# Editing a nanobody against a DUF116 protein

The target was a DUF116 domain-containing protein from a Euryarchaeota archaeon.

Target sequence: MEDLIEKVMKFGVDFGTRAAVKSVLSKLNADVDRADEVYVKIKNRLNMRAFTRVPYKDRVIFLPHCMRSSEKCQAEFGSDGYDCVHCGCCNISEIVIEAKRLGYRVHVVPGGSMVFKIWNRNPPKAALGVACYFELSEALEKIGHMGVPAVGVPLDRDGCKDTLVNVNEVLRVMRK

Starting nanobody (VHH, 112 residues): EVQLVESGGGLVQAGGSLRLSCVASGIILSSSLLAWYRQPPGNERDWVATILRDLTEYADSVKGRFTVSRDNAKNTLYLQMNSLEPEDTATYYCWDNRNRIWGQGTLVTVSS

This is the structural model for those sequences.
Amino acid sequence: MEDLIEKVMKFGVDFGTRAAVKSVLSKLNADVDRADEVYVKIKNRLNMRAFTRVPYKDRVIFLPHCMRSSEKCQAEFGSDGYDCVHCGCCNISEIVIEAKRLGYRVHVVPGGSMVFKIWNRNPPKAALGVACYFELSEALEKIGHMGVPAVGVPLDRDGCKDTLVNVNEVLRVMRK
Amino acid sequence: EVQLVESGGGLVQAGGSLRLSCVASGIILSSSLLAWYRQPPGNERDWVATILRDLTEYADSVKGRFTVSRDNAKNTLYLQMNSLEPEDTATYYCWDNRNRIWGQGTLVTVSS
């Protein structure tokens, strides 16, 4: 993966779109189905320094509702997403606790439409997102056009419910 | 291999106290999000309490009566239960969030 990302970046095109990454992967005879993964990793590398310079209180973290325990989560849903009660039934509890301790705004959301509703009410100066690669690539492309540094950490598995993430990776990025 | 073993359950009269223990192996408790859950007879498991580093959180039904704590030297999680009510009758489980592992449970019966 790291070698592929470096080859794509050396190709010298504007990585403002996911389509540009697909085109370069095709020209390299690489697997174009990895375009979302490659795009997210490139955008993370390009955005990380700017993200790190933004104070925690001006950052937002968006977490996906699919990490919620489908059986046990008691979070109430409102205009700001799901309100985590810290019960520990899923990966969200530890991430929310640490994010709030650092000073982030935290939102657990059902999808990208709510991300941008929340964003438009109170735009952050930087964003961290957790989602599958497809959703991350869409969000990073859109947010990139707004001039706000954003980075993403992918979910460990595909799916629409009871998904997992590498919690240590989220915490590492969040603490930068 | 991560293992969680609960103990300390038993029969207690209403208004009484009981301390549950959960001995962990294969993890370091001081860095783990751990929780107590309980399963009343014929019901689903309900959240009771969470501990992560210095943070503790409690379900509304047990606030002021139950206290979660840990002993890092013994790698053991505790649940101190005071002012017990018959509604507290359940099998109590400890839960490790990161490894997604339950203990075997310990039964608490509160008699009126």

The site centered on the target's V85–C90 loop and neighboring helical surfaces, which included N91, E94, I97, V167, N168 and R175. Numbering is sequential along each chain and follows no antibody scheme.

All structures and binding effects here were computed, and would need experiments to confirm them. Each variant was compared with the reference, meaning the best design up to that point.

## 1. R98G

In CDR3, R98 formed a salt bridge with target E94, lay against V167 and hydrogen-bonded to N168. With R98G in place, the binder was predicted to bind far worse. No reliable binding pose emerged, probably because glycine had no side chain to make those interactions.

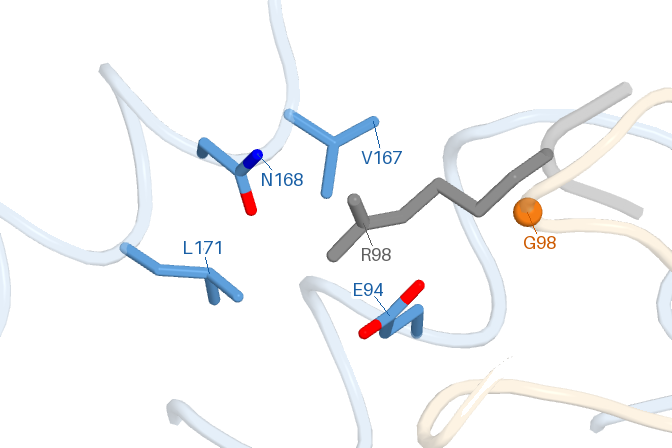
R98G overlaid on the reference pose, with the old side chain gray, the new residue orange and target E94, V167, N168 and L171 blue. Only one of the repeated predictions is pictured each time, with dashes for its possible hydrogen bonds; the discussion ignores those that don't recur across predictions.

## 2. N97T

N97, also in CDR3, hydrogen-bonded to the target backbone at G88 and C90. N97T was predicted to be roughly neutral for binding, and the reference stood. Threonine kept the G88 bond and nestled against G88, C90 and N91, so added packing may have offset the lost bond.

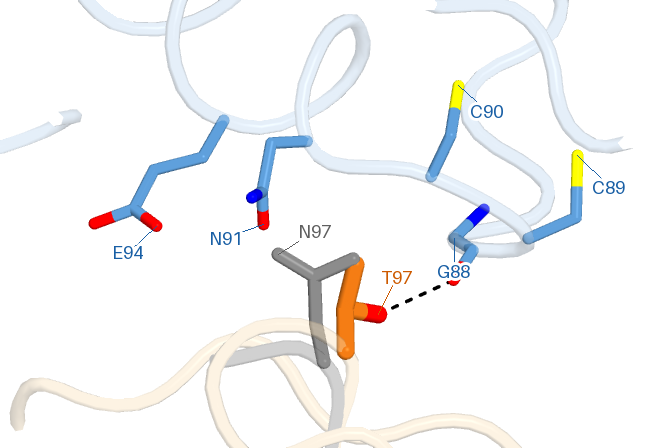
N97T beside target G88, C90 and N91.

## 3. T50Y

T50 in CDR2 hydrogen-bonded to the backbone of target H86. Our calculations indicated that T50Y strongly disfavored complex formation. The binder could not be placed with confidence, suggesting that tyrosine was too bulky so close to the target loop.

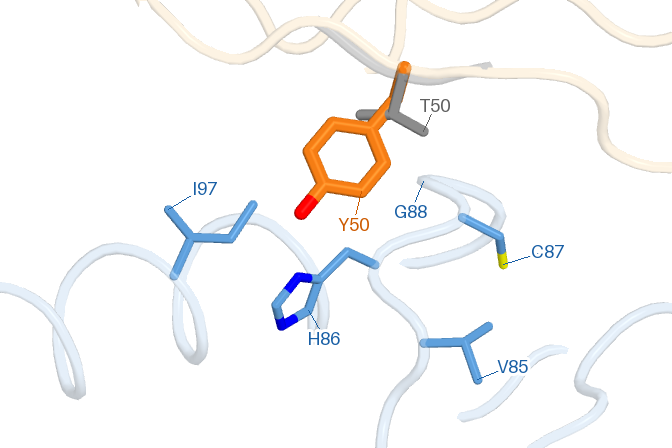
T50Y overlaid on the reference pose, near target V85, H86 and C87.

## 4. R98W+R100F

R98 engaged target E94, V167 and N168, while its CDR3 neighbor R100 rested on target L164. With R98W+R100F, modelled binding was far weaker. No dependable complex was found. Losing the salt bridge was a likely contributor, though the two edits could not be separated here.

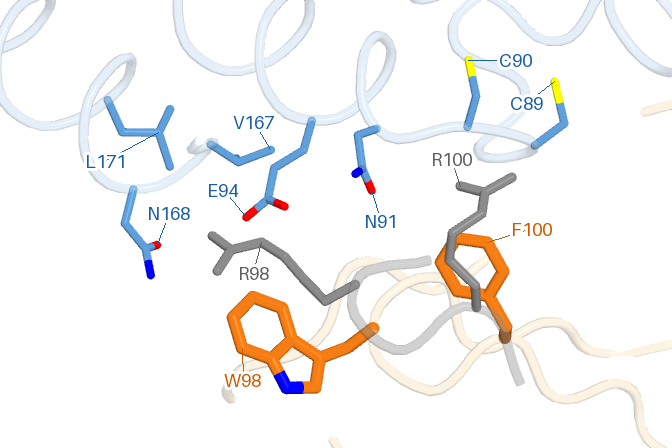
R98W+R100F near target C89, E94, V167 and N168.

## 5. S31T

S31 in CDR1 only grazed target E94. S31T was predicted to be favorable for binding, and this variant became the reference. Threonine made no lasting contact with the target, so the contacts did not explain the gain.

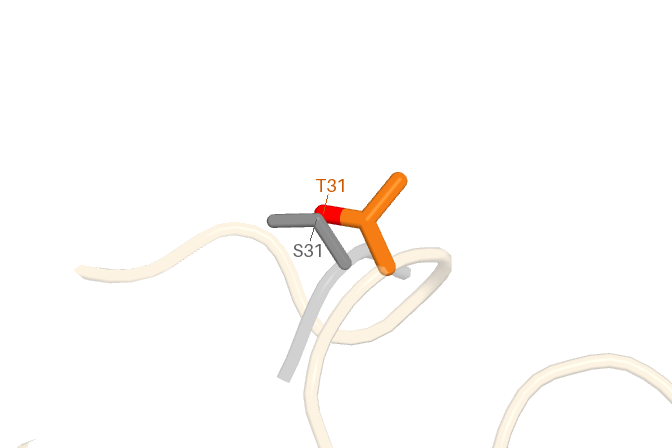
S31T, with no target residue near enough to be drawn.

## 6. L52S

L52 in CDR2 lay against target E94 and I97. Our calculations indicated that L52S strongly disfavored the complex. The pose became uncertain, probably because small, polar serine could not replace leucine's nonpolar cover over the helix.

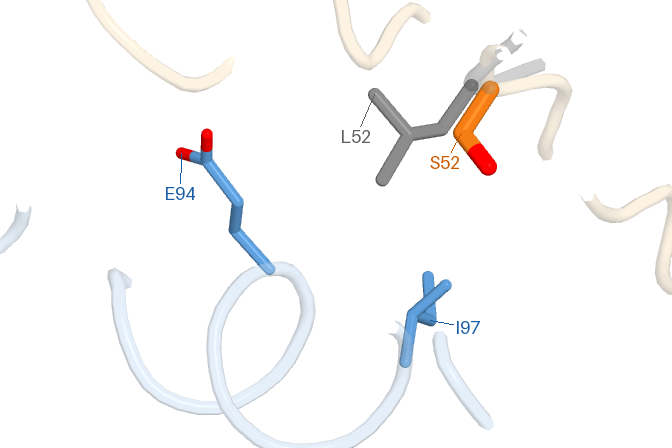
L52S beside target E94 and I97.

## 7. R98N

R98N replaced the arginine that reached target E94, V167 and N168. With this edit, the binder was expected to bind far worse. No convincing pose remained. Asparagine can form hydrogen bonds, but presumably lacked the reach and charge needed here.

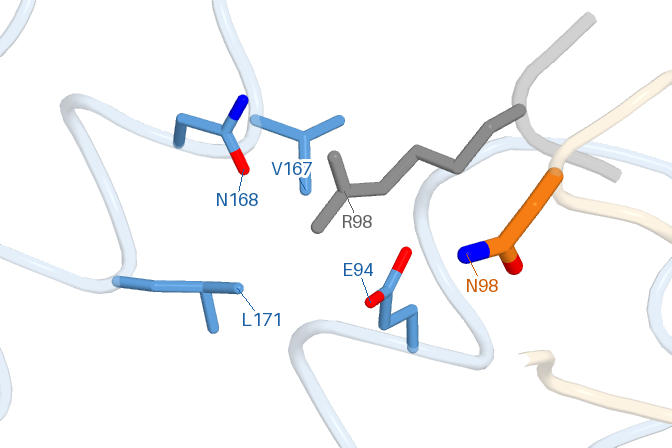
R98N near target E94, V167 and N168.

## 8. R100L

In the current reference, R100 only brushed target C89 and L164. R100L was computed to be highly unfavorable for binding. The binder had no well-defined placement, a loss that such light contacts did not explain.

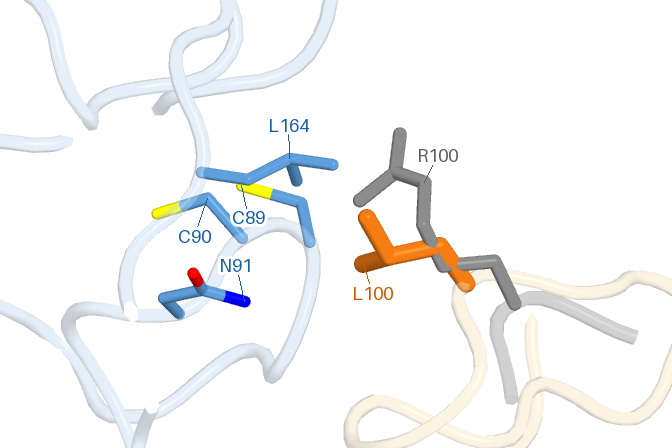
R100L near target C89, C90, N91 and L164.

## 9. N97V

N97 still hydrogen-bonded to the backbone of target G88 and C90. Our calculations indicated that N97V disfavored complex formation. It gave no trustworthy pose. Valine resembles the tolerated threonine in shape but has no hydroxyl, which suggested that this position needed a hydrogen bond to the loop.

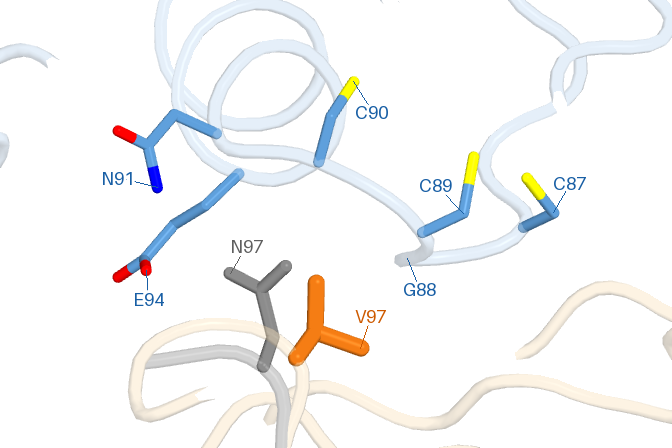
N97V overlaid on the reference pose, near target G88, C90 and N91.

## 10. E57Y

E57 in CDR2 leaned on target H86 and hydrogen-bonded to it. With E57Y in place, the binder was predicted to bind far better, and the reference now carried S31T+E57Y.

Tyrosine packed against both H86 and I97 of the target, while binder L55 lost its contact with I97. The broad aromatic ring probably suited the surface between loop and helix better than a charged carboxylate did.

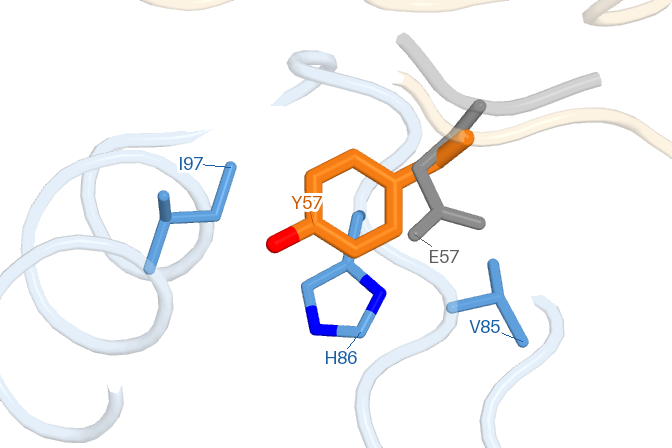
E57Y beside target V85, H86 and I97.

## 11. R53Y+N97T

R53 in CDR2 sat near the like charge of target R175, and N97 bonded to the backbone of target G88 and C90. R53Y+N97T was predicted to be favorable for binding, and both edits joined the reference.

Y53 hydrogen-bonded to target R175, and binder L55 came to rest on target R101. T97 again kept the G88 bond and fitted against G88, C90 and N91. Since N97T alone had been neutral, trading repulsion for a hydrogen bond at position 53 was the likelier cause, although that earlier comparison used a different reference.

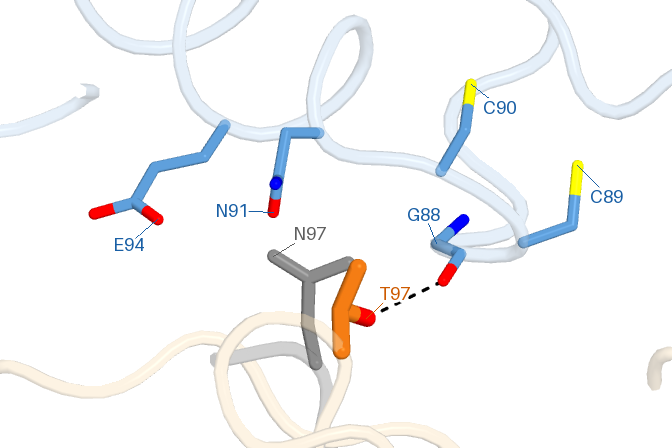
The N97T edit of this pair, beside target G88, C90 and N91.

## 12. R98T

In the new reference, R98 retained its contacts with target E94, V167 and N168. Our calculations indicated that R98T strongly disfavored association. Threonine managed only a hydrogen bond to E94. Binder L52 also lost its packing against target E94, as did binder T97 against target C90 and N91, suggesting that arginine helped seat its neighbors.

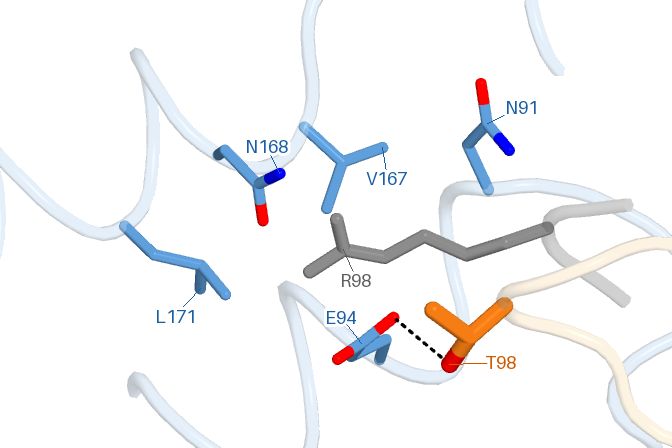
R98T near target N91, E94, V167 and N168.

## 13. L52F+Y57G

L52 covered target E94 and I97, and Y57 spanned target H86 and I97. With L52F+Y57G, predicted binding was far worse.

F52 kept leucine's partners, but G57 made no stable contact. Binder W47 lost its packing against target V85 and H86, and binder L55 shifted from target R101 to I97. Removing the tyrosine ring plausibly hurt, but phenylalanine's bulk may have contributed too.

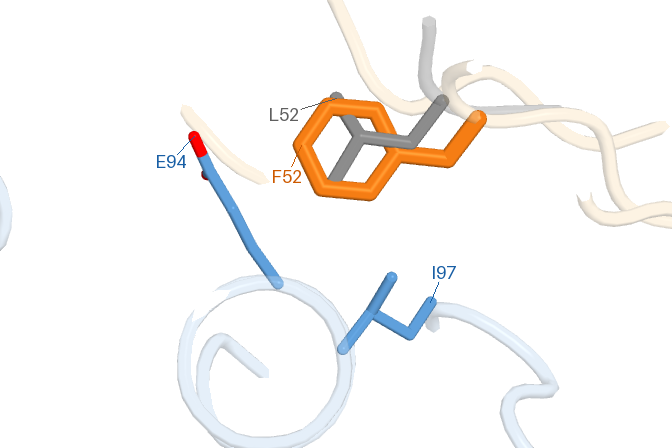
The L52F edit of this pair, beside target E94 and I97.

## 14. T50G

T50G removed the side chain that bonded to the backbone of target H86. The edit was computed to be unfavorable for binding. Glycine held no persistent contact, and packing was lost between binder W47 and target V85, and between binder T97 and target N91. Together with T50Y, this suggested a preference for a small hydrogen-bonding side chain.

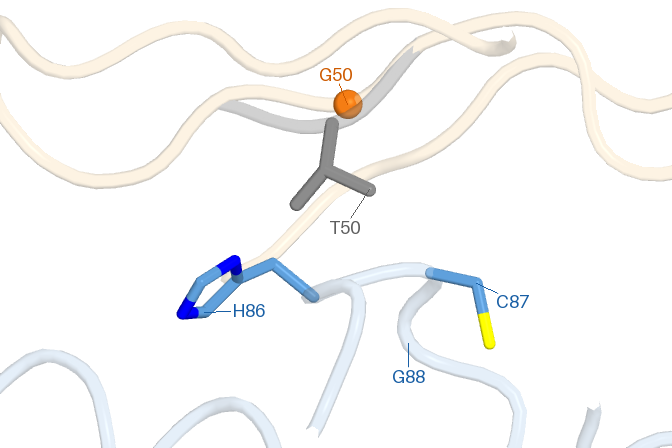
T50G near target H86, C87 and G88.

## 15. R98S

R98S altered the residue linking the binder to target E94, V167 and N168. Our calculations indicated that it strongly disfavored complex formation. Serine scarcely reached E94, binder R45 lost its backbone hydrogen bond to target K72, and T97 parted from target N91. A short, neutral side chain again seemed unable to stand in for arginine.

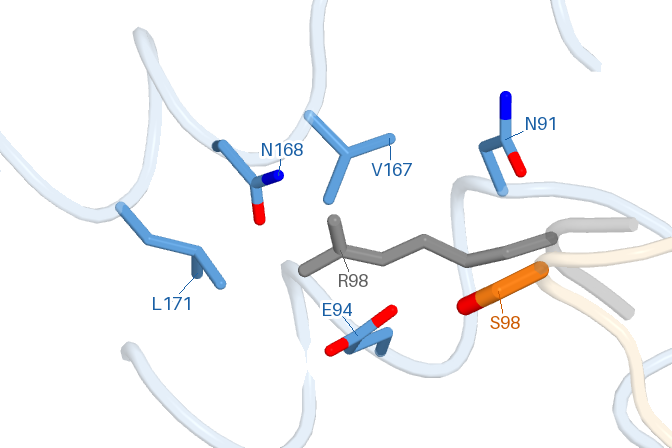
R98S near target N91, E94, V167 and N168.

## 16. Y57D+T97S

Y57 lay across target H86 and I97, while T97 bonded to target G88 and packed against G88, C90 and N91. With Y57D+T97S in place, the binder was expected to bind worse.

D57 hydrogen-bonded to H86 without the ring's packing, and S97 kept only the G88 interactions. Binder L33 gained contact with target G88, and L55 moved from target R101 to I97. Both edited positions offered hydrogen bonds but less packing, so either could have caused the decline.

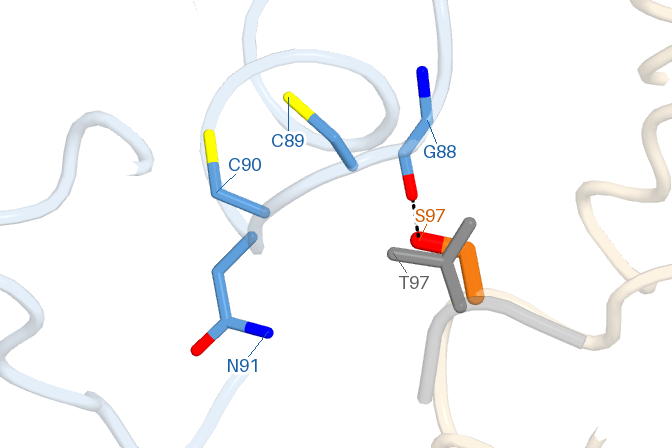
The T97S edit of this pair, beside target G88, C90 and N91.

## 17. L52F+Y57L

L52 and Y57 shared target I97, and also touched target E94 and H86, respectively. L52F+Y57L was predicted to be highly unfavorable for binding.

F52 retained both partners, whereas L57 reached only H86. Binder W47 lost its packing against target V85 and H86, and Y53 lost its bond to target R175. New contacts from T50 to the target's C87 backbone and from L55 to target I97 apparently did not compensate. Both L52F variants disturbed W47, but both also removed Y57, leaving the cause unresolved.

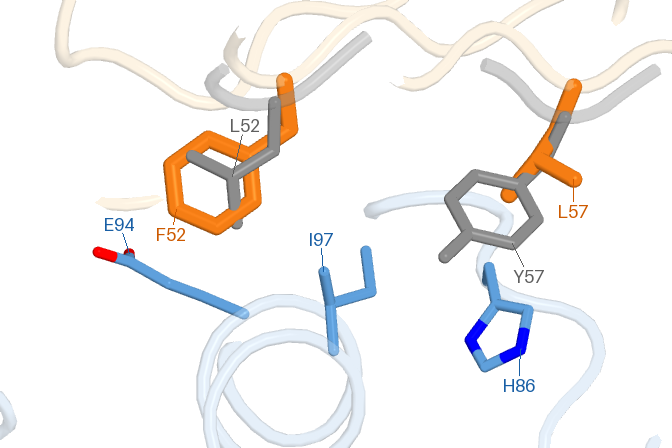
L52F+Y57L beside target H86, E94 and I97.

## 18. Y53F+R98S

Y53 hydrogen-bonded to target R175, and R98 engaged target E94, V167 and N168. Our calculations indicated that Y53F+R98S strongly disfavored the complex. No reliable pose was obtained. R98S alone had caused a large predicted loss, so the cost of removing the tyrosine hydroxyl remained unknown.

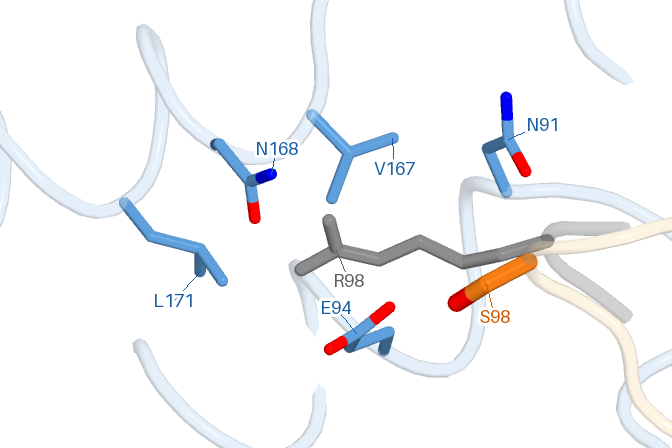
The R98S edit of this pair, near target E94, V167 and N168.

## The final design

The best design was variant 11, carrying S31T+R53Y+E57Y+N97T. It was predicted to bind far better than the starting nanobody, and its interface was modelled with confidence.

Final sequence: EVQLVESGGGLVQAGGSLRLSCVASGIILSTSLLAWYRQPPGNERDWVATILYDLTYYADSVKGRFTVSRDNAKNTLYLQMNSLEPEDTATYYCWDTRNRIWGQGTLVTVSS

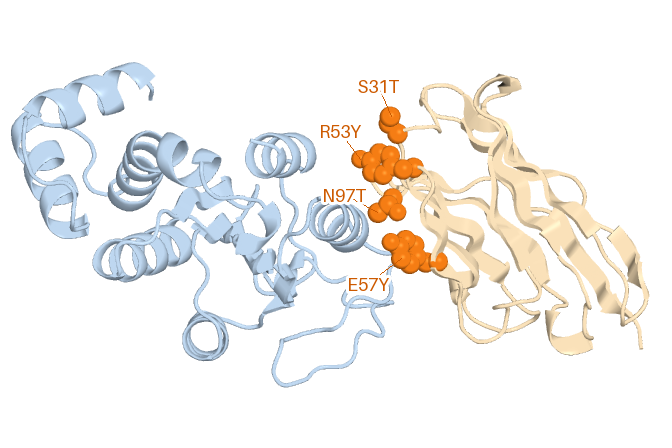
The final complex, with the target pale blue, the binder pale orange and the side chains that differ from the start as orange spheres.

## What this target wanted from a binder

Along the target helices, the predictions favored arginine at binder position 98, with the length and charge to engage E94, V167 and N168 together. They also favored leucine at 52 against target E94 and I97, and tyrosine at 57 spanning target H86 and I97. Near target R175, a neutral hydrogen-bonding tyrosine at 53 appeared preferable to arginine, though that edit was never made alone.

At the target loop, they favored compact side chains able to bond to its backbone: threonine at 50, and threonine or asparagine at 97. Binder Y37, W47 and W95 also held this loop but were never varied. T31 and R100 were preferred for reasons the contacts did not reveal.

The predictions argued against replacing R98, against serine at 52 or leucine at 100, and against either a large ring or glycine at 50. They likewise disfavored nonpolar valine at 97, and every paired edit that gave up Y57.